# An antibody Fv against a bacterial OsmC family protein

An isoleucine near the end of the target's chain stands out at this site, because the starting antibody both packs against it and hydrogen-bonds to its backbone. The target, a bacterial OsmC family protein, presents it on a strand, with charged residues and a helix nearby.

Target: MGTHQVLVDRPAPKGGADMGPMGGELFLAAVGGCFMSNLLAAIRARDSKISEVRTEVTGTIADSPARFEALELSIAAEGPDRDLLPHLVEIADRGCIMMNTLRGKLDVRLRIATPC

Starting antibody: VH: DVQLQESGPSLVKPSQTLSLTCSVTGDSIRYGYWSWIRKFPGNRLEYMGYVLSRETPNYNPSLKSRISITRDTSKNQYYLDLNSVTTEDTATYYCANTREFYWGQGTLVTVSA VL: DIVLTQSPATLSVTPGNSVSLSCRASQSVGFNLHWYQQKSHESPRLLIKYALIRASGIPSRFRGRGRGTRFRLSINSVETEDFGMYFCQQDEQRPYTFGGGTKLEIK

In silico complex, binder last:
Amino acid sequence: MGTHQVLVDRPAPKGGADMGPMGGELFLAAVGGCFMSNLLAAIRARDSKISEVRTEVTGTIADSPARFEALELSIAAEGPDRDLLPHLVEIADRGCIMMNTLRGKLDVRLRIATPC
Amino acid sequence: DVQLQESGPSLVKPSQTLSLTCSVTGDSIRYGYWSWIRKFPGNRLEYMGYVLSRETPNYNPSLKSRISITRDTSKNQYYLDLNSVTTEDTATYYCANTREFYWGQGTLVTVSA
Amino acid sequence: DIVLTQSPATLSVTPGNSVSLSCRASQSVGFNLHWYQQKSHESPRLLIKYALIRASGIPSRFRGRGRGTRFRLSINSVETEDFGMYFCQQDEQRPYTFGGGTKLEIK
């Protein structure tokens, strides 16, 4: 069984977490990177005219013990096909290993924005 | 299969505290957003607030001095307390998780002398 | 608070005809606008999530569109079970809010 490597060529989303800055930021970036890879694949597979795709991941920290209790992914994109974005986001969410792993262990929310 | 069920009194007198329970089956309330929403006569809906796994809930500012949403994870239940009710608090009360789009059946609470 | 204004307040339609319901937000909510149907004595039923996605089990005659501040719910070939209240709801910004509703009734 071979090793799997995923290269994400979009900037990692910035974290909002304040606890464990190196580890927490890497965790948020891993979630964002996994989601973004799935979203870009869905866009490409459907030849959607969507560009400037951004995923920002924000973590909410709980105390006792210190932990993430919620993640929010805020997705934005541009292009003439951007009205497809909610459907493409749903496809990416269903196919994302990280989202599927985390769902049911902490609250994961998708927010689909329109950039300014 | 997730189910939410409201329970509590259907009649409350003015100035008393309205107390409701939401019993959840098929999912743990330890995680996620667990909320209370009410529908007034005349079909106006109000999002009252929610609680996360943290102890600090998020309340609608219009209610924040009167409302408390708490939970008991061992019973998989969460609660609404609304203090100092008036007849204007007469409504159907729903428990819900609006992030996953689950709703209870609703319970009518009438505030009347 | 983000105010959601639904119009019309009441919409009378003969079954078989098509209708379109409006929801306008006082500031942008992106795609974070959801549509519910509520019949008498029932809980709200999710129809459309994220402005555009039909919820599981919702007939294809329901269609959402819009983004930002202007949203519409279309019902093609209205059926008798479609009569009732329709609400839009935003979860972009706390406090989360609902529109005032549109009553769909038989003409």
């Amino acid at each position: 069984m071979g090793t799997h490597q995923v290269l994400v060529d979009r900037p990692a989303p910035k974290g909002g977490a304040d606890m464990g800055p190196m580890g927490g930021e890497l965790f948020l970036a891993a979630v964002g990177g996994c989601f973004m890879s799935n979203l870009l694949a869905a866009i490409r597979a459907r030849d959607s005219k969507i560009s400037e795709v951004r995923t920002e991941v924000t973590g909410t920290i709980a105390d006792s013990p210190a932990r993430f209790e919620a993640l929010e992914l805020s997705i934005a994109a541009e292009g003439p096909d951007r009205d497809l974005l909610p459907h493409l986001v749903e496809i990416a969410d269903r196919g994302c290993i990280m989202m599927n792993t985390l769902r049911g262990k902490l609250d994961v929310r998708l927010r689909i924005a329109t950039p300014c | 299969d997730v189910q939410l069920q409201e329970s509590g009194p259907s009649l409350v007198k003015p100035s008393q505290t309205l107390s409701l329970t939401c019993s959840v089956t098929g999912d743990s309330i330890r995680y996620g957003y667990w909320s209370w929403i009410r529908k007034f006569p005349g079909n106006r809906l109000e999002y009252m607030g929610y609680v996360l796994s943290r102890e600090t809930p998020n309340y609608n500012p219009s209610l924040k001095s009167r409302i408390s949403i708490t939970r008991d994870t061992s019973k998989n239940q969460y609660y609404l307390d609304l203090n100092s009710v008036t007849t204007e608090d007469t409504a159907t009360y729903y428990c819900a998780n609006t992030r996953e789009f689950y709703w209870g059946q609703g319970t009518l609470v009438t505030v009347s002398a | 608070d983000i105010v959601l204004t639904q119009s019309p307040a009441t919409l009378s339609v003969t079954p078989g005809n098509s209708v379109s319901l409006s929801c306008r937000a006082s500031q942008s909510v992106g795609f974070n606008l959801h549509w519910y149907q509520q019949k008498s004595h029932e809980s709200p039923r999710l129809l459309i999530k994220y402005a555009l996605i039909r919820a599981s089990g919702i007939p294809s005659r329901f269609r959402g569109r819009g983004r930002g501040t202007r949203f519409r719910l279309s019902i093609n070939s209205v059926e008798t079970e479609d009569f009732g209240m329709y609400f839009c709801q935003q979860d972009e910004q706390r406090p989360y809010t609902f529109g005032g509703g549109t009553k769909l009734e038989i003409k």

All structures and outcomes here are computed, and none is measured in a laboratory. H: and L: mark the antibody's heavy and light chains, each numbered sequentially, and unprefixed residues belong to the target. Each step is compared with the working design, the best so far.

## The helix and the acidic strand residues

Step 1. In CDR-L2, L:Ile53 lies against Pro86, His87 and Glu90 on the helix. What does changing L:isoleucine 53 to threonine do?

Prediction: Affinity is expected to fall sharply, and no reliable pose emerges. Smaller, polar threonine probably covers this surface poorly.

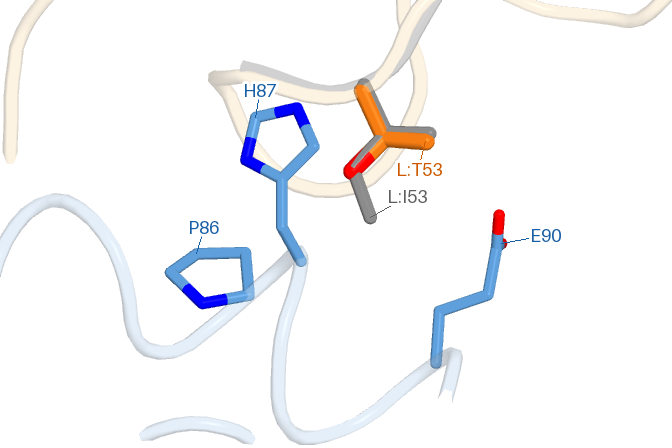
L:isoleucine 53 to threonine, laid onto the earlier pose near Pro86, His87 and Glu90, with the old side chain gray, the new one orange and target residues blue. The close-ups each come from a single predicted structure, whose polar contacts are dashed; the text goes by what most predictions agree on, which may be fewer bonds.

Step 2. H:Ser53 in CDR-H2 hydrogen-bonds to Glu69. What follows from H:serine 53 to histidine?

Prediction: The predicted effect is strongly negative, leaving the pose uncertain. A ring may be too bulky here.

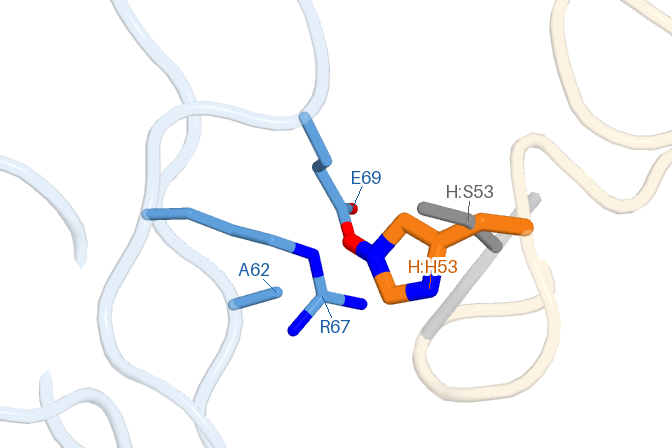
H:serine 53 to histidine, with Ala62, Arg67 and Glu69.

Step 3. Its neighbour H:Leu52 rests against Glu69. How does H:leucine 52 to glutamate fare?

Prediction: A large predicted loss, without a dependable pose. The new carboxylate would probably repel Glu69.

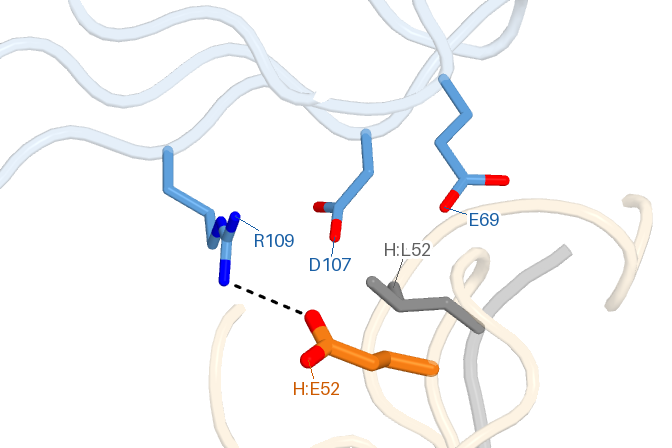
H:leucine 52 to glutamate, with Glu69, Asp107 and Arg109.

Step 4. H:Tyr33 in CDR-H1 packs against Asp107. What about H:tyrosine 33 to phenylalanine?

Prediction: The edit is expected to enhance affinity and joins the working design. The ring still meets Asp107, which H:Leu52 and H:Arg99 now also pack against, and L:Glu92 gains a backbone hydrogen bond to Arg109. Dropping the hydroxyl may let the neighbours settle closer.

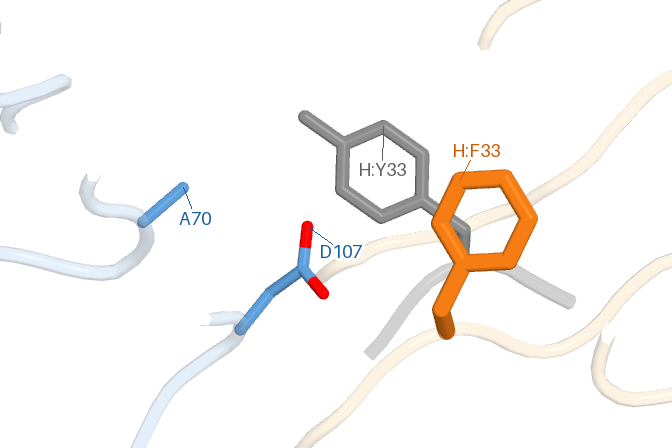
H:tyrosine 33 to phenylalanine, with Ala70 and Asp107.

## The charged contacts and their neighbours

Step 5. H:Arg99 in CDR-H3 forms a salt bridge with Asp107 and lies against Arg109 despite their like charges. What comes of H:arginine 99 to asparagine?

Prediction: Predicted affinity is far lower, and the pose is unresolved. Short, neutral asparagine cannot supply the salt bridge, a likely cause.

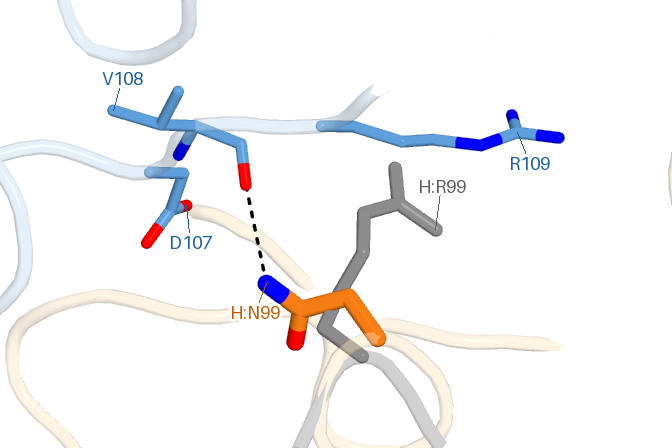
H:arginine 99 to asparagine, with Asp107, Val108 and Arg109.

Step 6. The framework residue L:Lys49 pairs with Glu90. What is the effect of L:lysine 49 to asparagine?

Prediction: The edit is predicted to be harmful. Asparagine makes no lasting target contact, suggesting that Glu90 needs a long, positive partner.

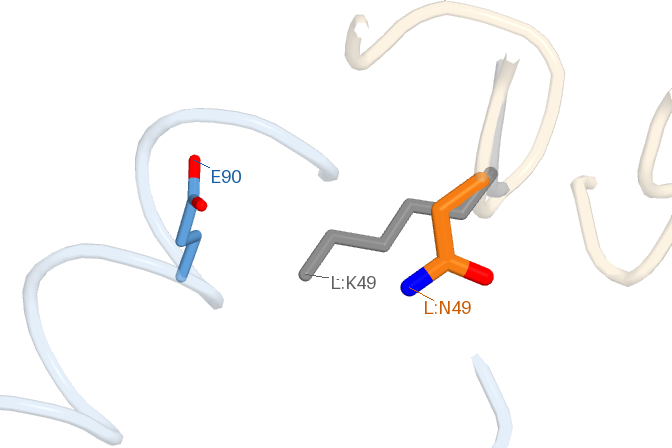
L:lysine 49 to asparagine, with Glu90.

Step 7. H:Thr56 packs on and hydrogen-bonds to Glu69, while H:Arg99 bridges to Asp107. What if H:threonine 56 to isoleucine accompanies H:arginine 99 to lysine?

Prediction: A large predicted loss, with no trustworthy pose. Isoleucine cannot make the side-chain hydrogen bond, and lysine keeps the charge but lacks arginine's flat guanidinium group. Either could be responsible.

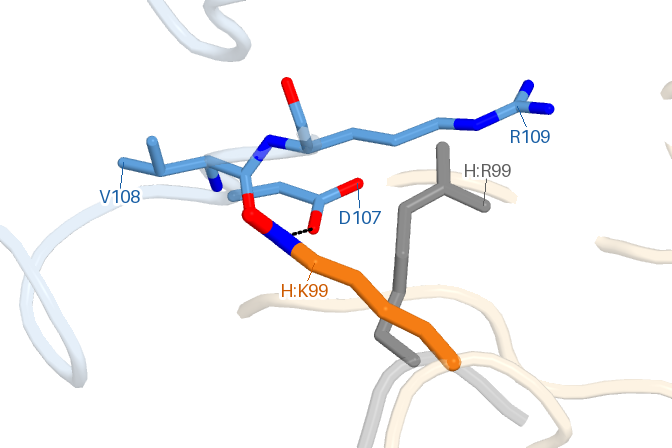
H:arginine 99 to lysine, with Asp107, Val108 and Arg109.

Step 8. H:Glu100 forms a salt bridge with Arg103. L:Glu92 in CDR-L3 forms one with Arg111 and has a backbone hydrogen bond to Arg109. How do H:glutamate 100 to tyrosine and L:glutamate 92 to aspartate fare together?

Prediction: The predicted effect is positive, and both edits carry forward. H:Tyr100 packs against Arg103, and L:Asp92 keeps glutamate's contacts. Less negative charge near Asp107 or a less flexible acid at Arg111 could help, but neither edit is tested alone.

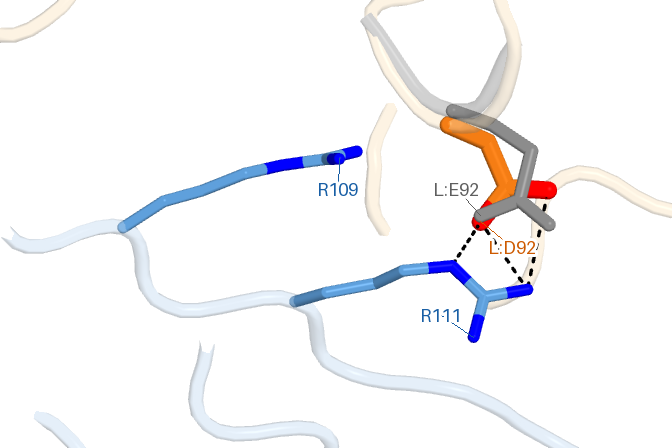
L:glutamate 92 to aspartate, with Arg109 and Arg111.

Step 9. H:Tyr31 leans on Lys105, while L:Tyr50 packs against Ile112 and hydrogen-bonds to the Leu110 backbone. What happens with H:tyrosine 31 to leucine plus L:tyrosine 50 to glycine?

Prediction: The pair is expected to reduce affinity greatly, and no firm pose is found. Losing aromatic packing at either position could explain it.

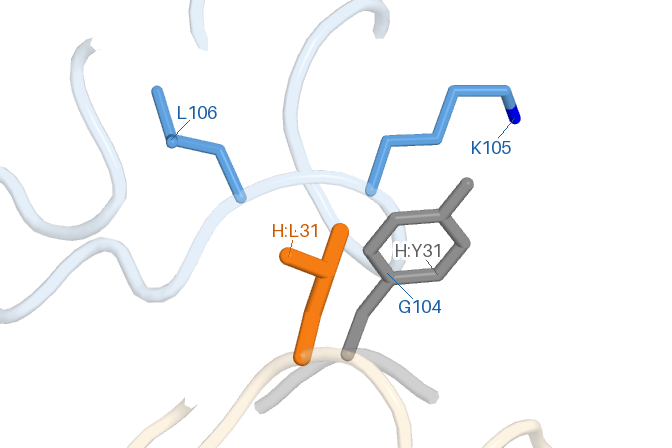
H:tyrosine 31 to leucine, with Gly104, Lys105 and Leu106.

## CDR-H2 and the light-chain loops

Step 10. H:Ser53 now only grazes Glu69, as L:Val29 does Ile112. What of H:serine 53 to lysine with L:valine 29 to leucine?

Prediction: Predicted affinity is lower. Leucine still just brushes Ile112, and H:Arg54 gains a hydrogen bond to the Asp63 backbone. Lysine lands near the target's Arg67, where it may be repelled.

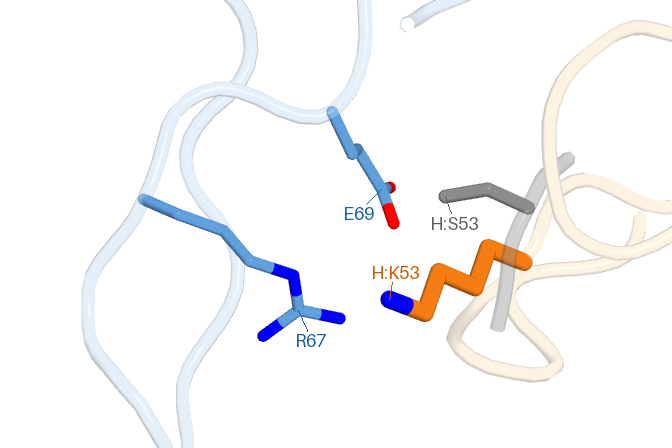
H:serine 53 to lysine, with Arg67 and Glu69.

Step 11. H:Arg54 skims the target's Arg67, and L:Asp92 engages Arg109 and Arg111. What results from H:arginine 54 to leucine with L:aspartate 92 to tryptophan?

Prediction: A predicted loss. Leucine has no stable contact, while tryptophan packs against Arg111 and Ala113 and makes a backbone hydrogen bond to Arg111. The salt bridges to Arg111 and from H:Arg99 to Asp107 both vanish, which may outweigh the new packing.

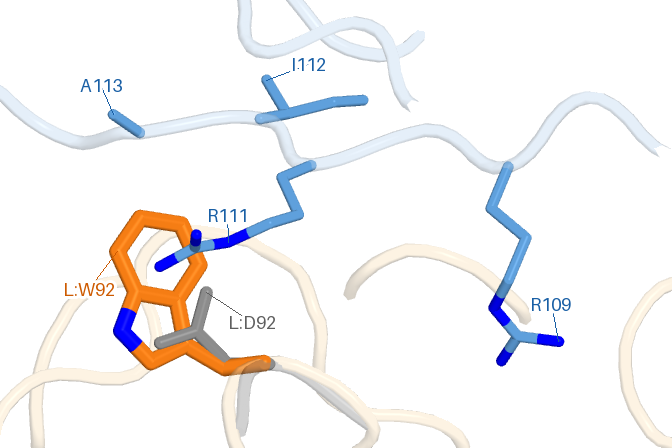
L:aspartate 92 to tryptophan, with Arg109, Arg111, Ile112 and Ala113.

Step 12. L:Leu52 sits against Asp83 and Pro86, and H:Arg54 hardly meets the target. How about H:arginine 54 to asparagine with L:leucine 52 to isoleucine?

Prediction: Predicted affinity is about the same, so the working design stays. Asparagine gains a backbone hydrogen bond to Glu69, and isoleucine shifts to Pro86 and His87. Lost contacts from H:Phe33 to Asp107 and L:Asp92 to Arg109 may offset these.

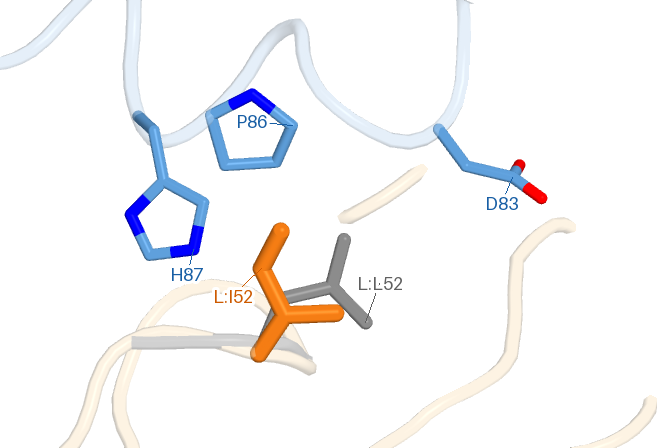
L:leucine 52 to isoleucine, with Asp83, Pro86 and His87.

Step 13. L:Gly30 lightly touches Ile112, Ala113 and Thr114, and L:Ile53 covers the helix. What do L:glycine 30 to serine and L:isoleucine 53 to arginine do?

Prediction: They are predicted to be very harmful, giving no credible pose. Serine may crowd the strand, or arginine may suit the helix poorly.

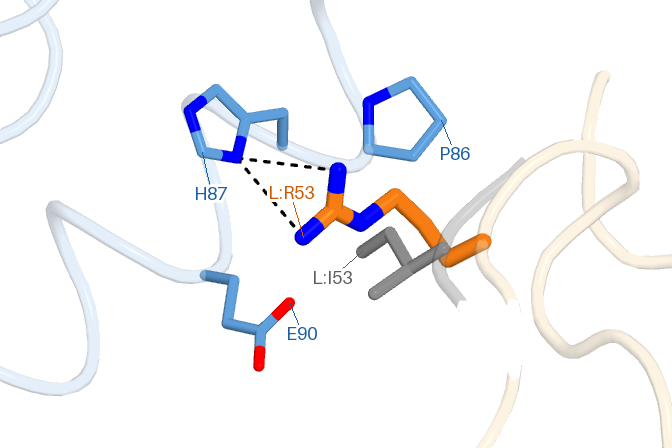
L:isoleucine 53 to arginine, with Pro86, His87 and Glu90.

Step 14. H:Ser53 has only its faint contact with Glu69. What does H:serine 53 to lysine do alone?

Prediction: The predicted effect is negative. Lysine again approaches the target's Arg67, so this edit could account for step 10. With the histidine result, it suggests that a small, neutral residue fits best.

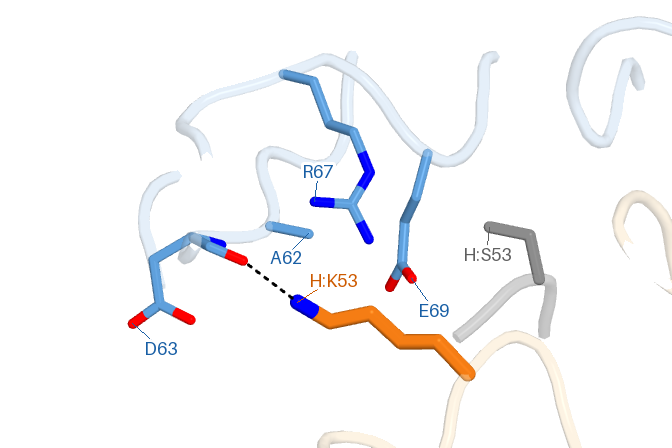
H:serine 53 to lysine, with Ala62, Asp63, Arg67 and Glu69.

## Around Ile112

Step 15. L:Tyr50 meets Ile112 and the Leu110 backbone, while L:Ile53 lies on the helix. What follows from L:tyrosine 50 to leucine with L:isoleucine 53 to valine?

Prediction: Predicted affinity is much lower. Valine keeps the helix contacts, but leucine loses the Leu110 hydrogen bond and scarcely reaches Pro86 and Ile112. L:Phe31 also loses its backbone bond to Ile112. This points toward the tyrosine's removal, though the edits are not separated.

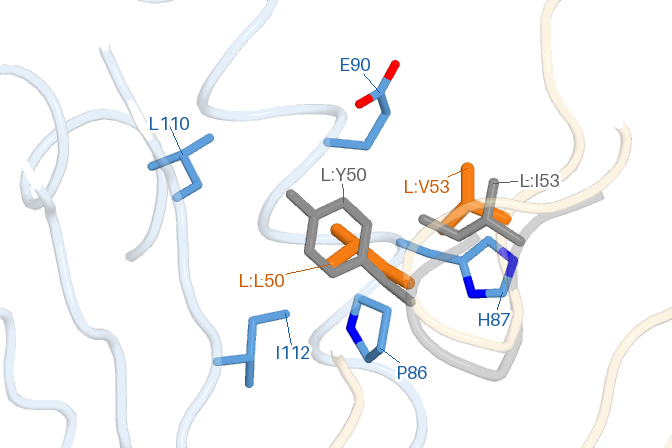
L:tyrosine 50 to leucine and L:isoleucine 53 to valine, with Pro86, His87, Glu90, Leu110 and Ile112.

Step 16. L:Gly30 in CDR-L1 skirts Ile112 through Thr114. How does L:glycine 30 to serine fare alone?

Prediction: A large predicted loss, enough to account for step 13. Serine hydrogen-bonds to the Ile112 backbone and packs against Ala113, and L:Asp91 gains a salt bridge with Arg109. However, L:Phe31 and L:Tyr50 lose their hydrogen bonds to the strand's backbone. Even a small side chain appears to disturb that pairing.

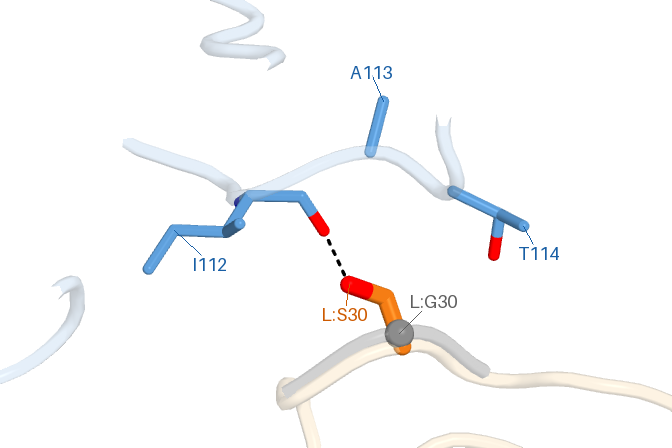
L:glycine 30 to serine, with Ile112, Ala113 and Thr114.

Step 17. H:Thr56 hydrogen-bonds to Glu69. L:Phe31 packs against Asp83, Pro86, Ile112 and Thr114, and pairs backbone to backbone with Ile112. What about H:threonine 56 to histidine with L:phenylalanine 31 to tyrosine?

Prediction: Predicted affinity is higher, and both edits enter the working design. Histidine keeps the Glu69 bond and adds packing on Thr60 and Ala62. Tyrosine retains the ring's contacts and adds hydrogen bonds to Asp83 and the Arg82 backbone. Either extension could underlie the gain.

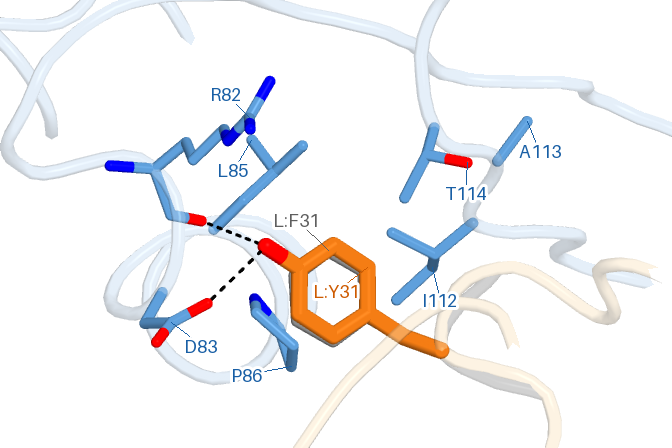
L:phenylalanine 31 to tyrosine, with Arg82, Asp83, Pro86, Ile112 and Thr114.

Step 18. L:Tyr31 now spans the helix at Arg82, Asp83 and Pro86 and the strand at Ile112 and Thr114. What comes of L:tyrosine 31 to serine?

Prediction: The edit is expected to reduce affinity sharply, and the pose becomes uncertain. Serine keeps a hydroxyl but is probably too short to fill this space.

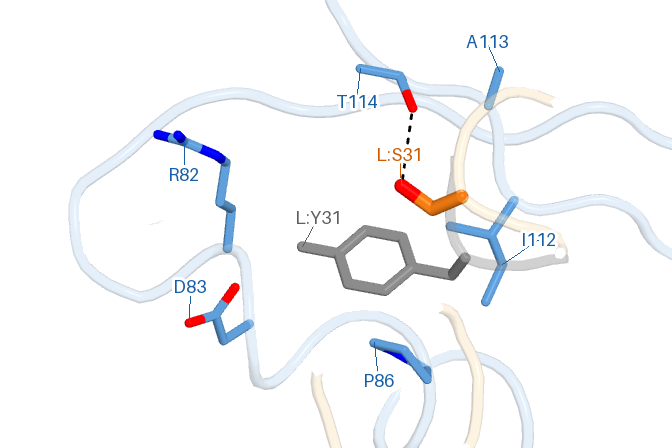
L:tyrosine 31 to serine, with Arg82, Asp83, Pro86, Ile112 and Thr114.

## What the target wants

The best design is that of step 17, carrying H:Phe33, H:His56, H:Tyr100, L:Tyr31 and L:Asp92. Its modelled interface is confident, and its predicted affinity is far above the starting antibody's.

Final antibody: VH: DVQLQESGPSLVKPSQTLSLTCSVTGDSIRYGFWSWIRKFPGNRLEYMGYVLSREHPNYNPSLKSRISITRDTSKNQYYLDLNSVTTEDTATYYCANTRYFYWGQGTLVTVSA VL: DIVLTQSPATLSVTPGNSVSLSCRASQSVGYNLHWYQQKSHESPRLLIKYALIRASGIPSRFRGRGRGTRFRLSINSVETEDFGMYFCQQDDQRPYTFGGGTKLEIK

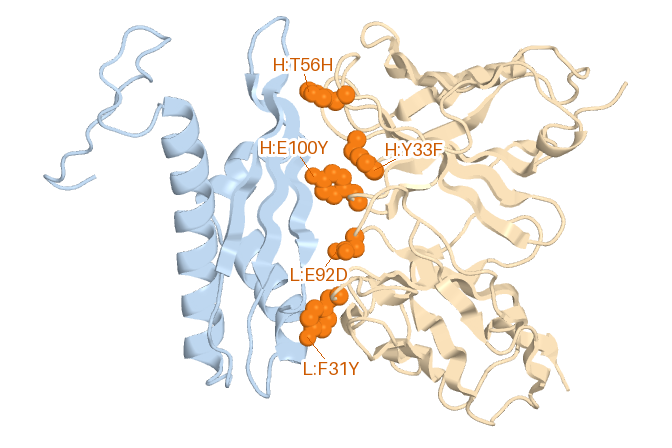
The final complex, with the target pale blue, the antibody pale orange and side chains that differ from the start as orange spheres.

The predictions favor preserving the backbone pairing at Ile112, with L:Gly30 leaving room and L:Tyr31 spanning strand and helix. They also appear to favor L:Tyr50 beside the strand and nonpolar L:Ile53 on the helix.

The preferred charge pairs are H:Arg99 with Asp107, L:Lys49 with Glu90 and, less certainly, an acid at L:92 with Arg111. Near Glu69 and Asp107, the models favor nonpolar H:Leu52 and H:Phe33, small H:Ser53, and possibly a hydrogen-bonding residue at H:56. H:His56 and H:Tyr100 arrive only in paired edits, and neither H:Phe33 nor H:Tyr100 contacts the target in the final model, so any benefit from those two may be indirect.

The predictions argue against an acid at H:52, large or positive residues at H:53, a side chain at L:30, shrinking the ring at L:31, and replacing salt-bridge partners with short, neutral residues.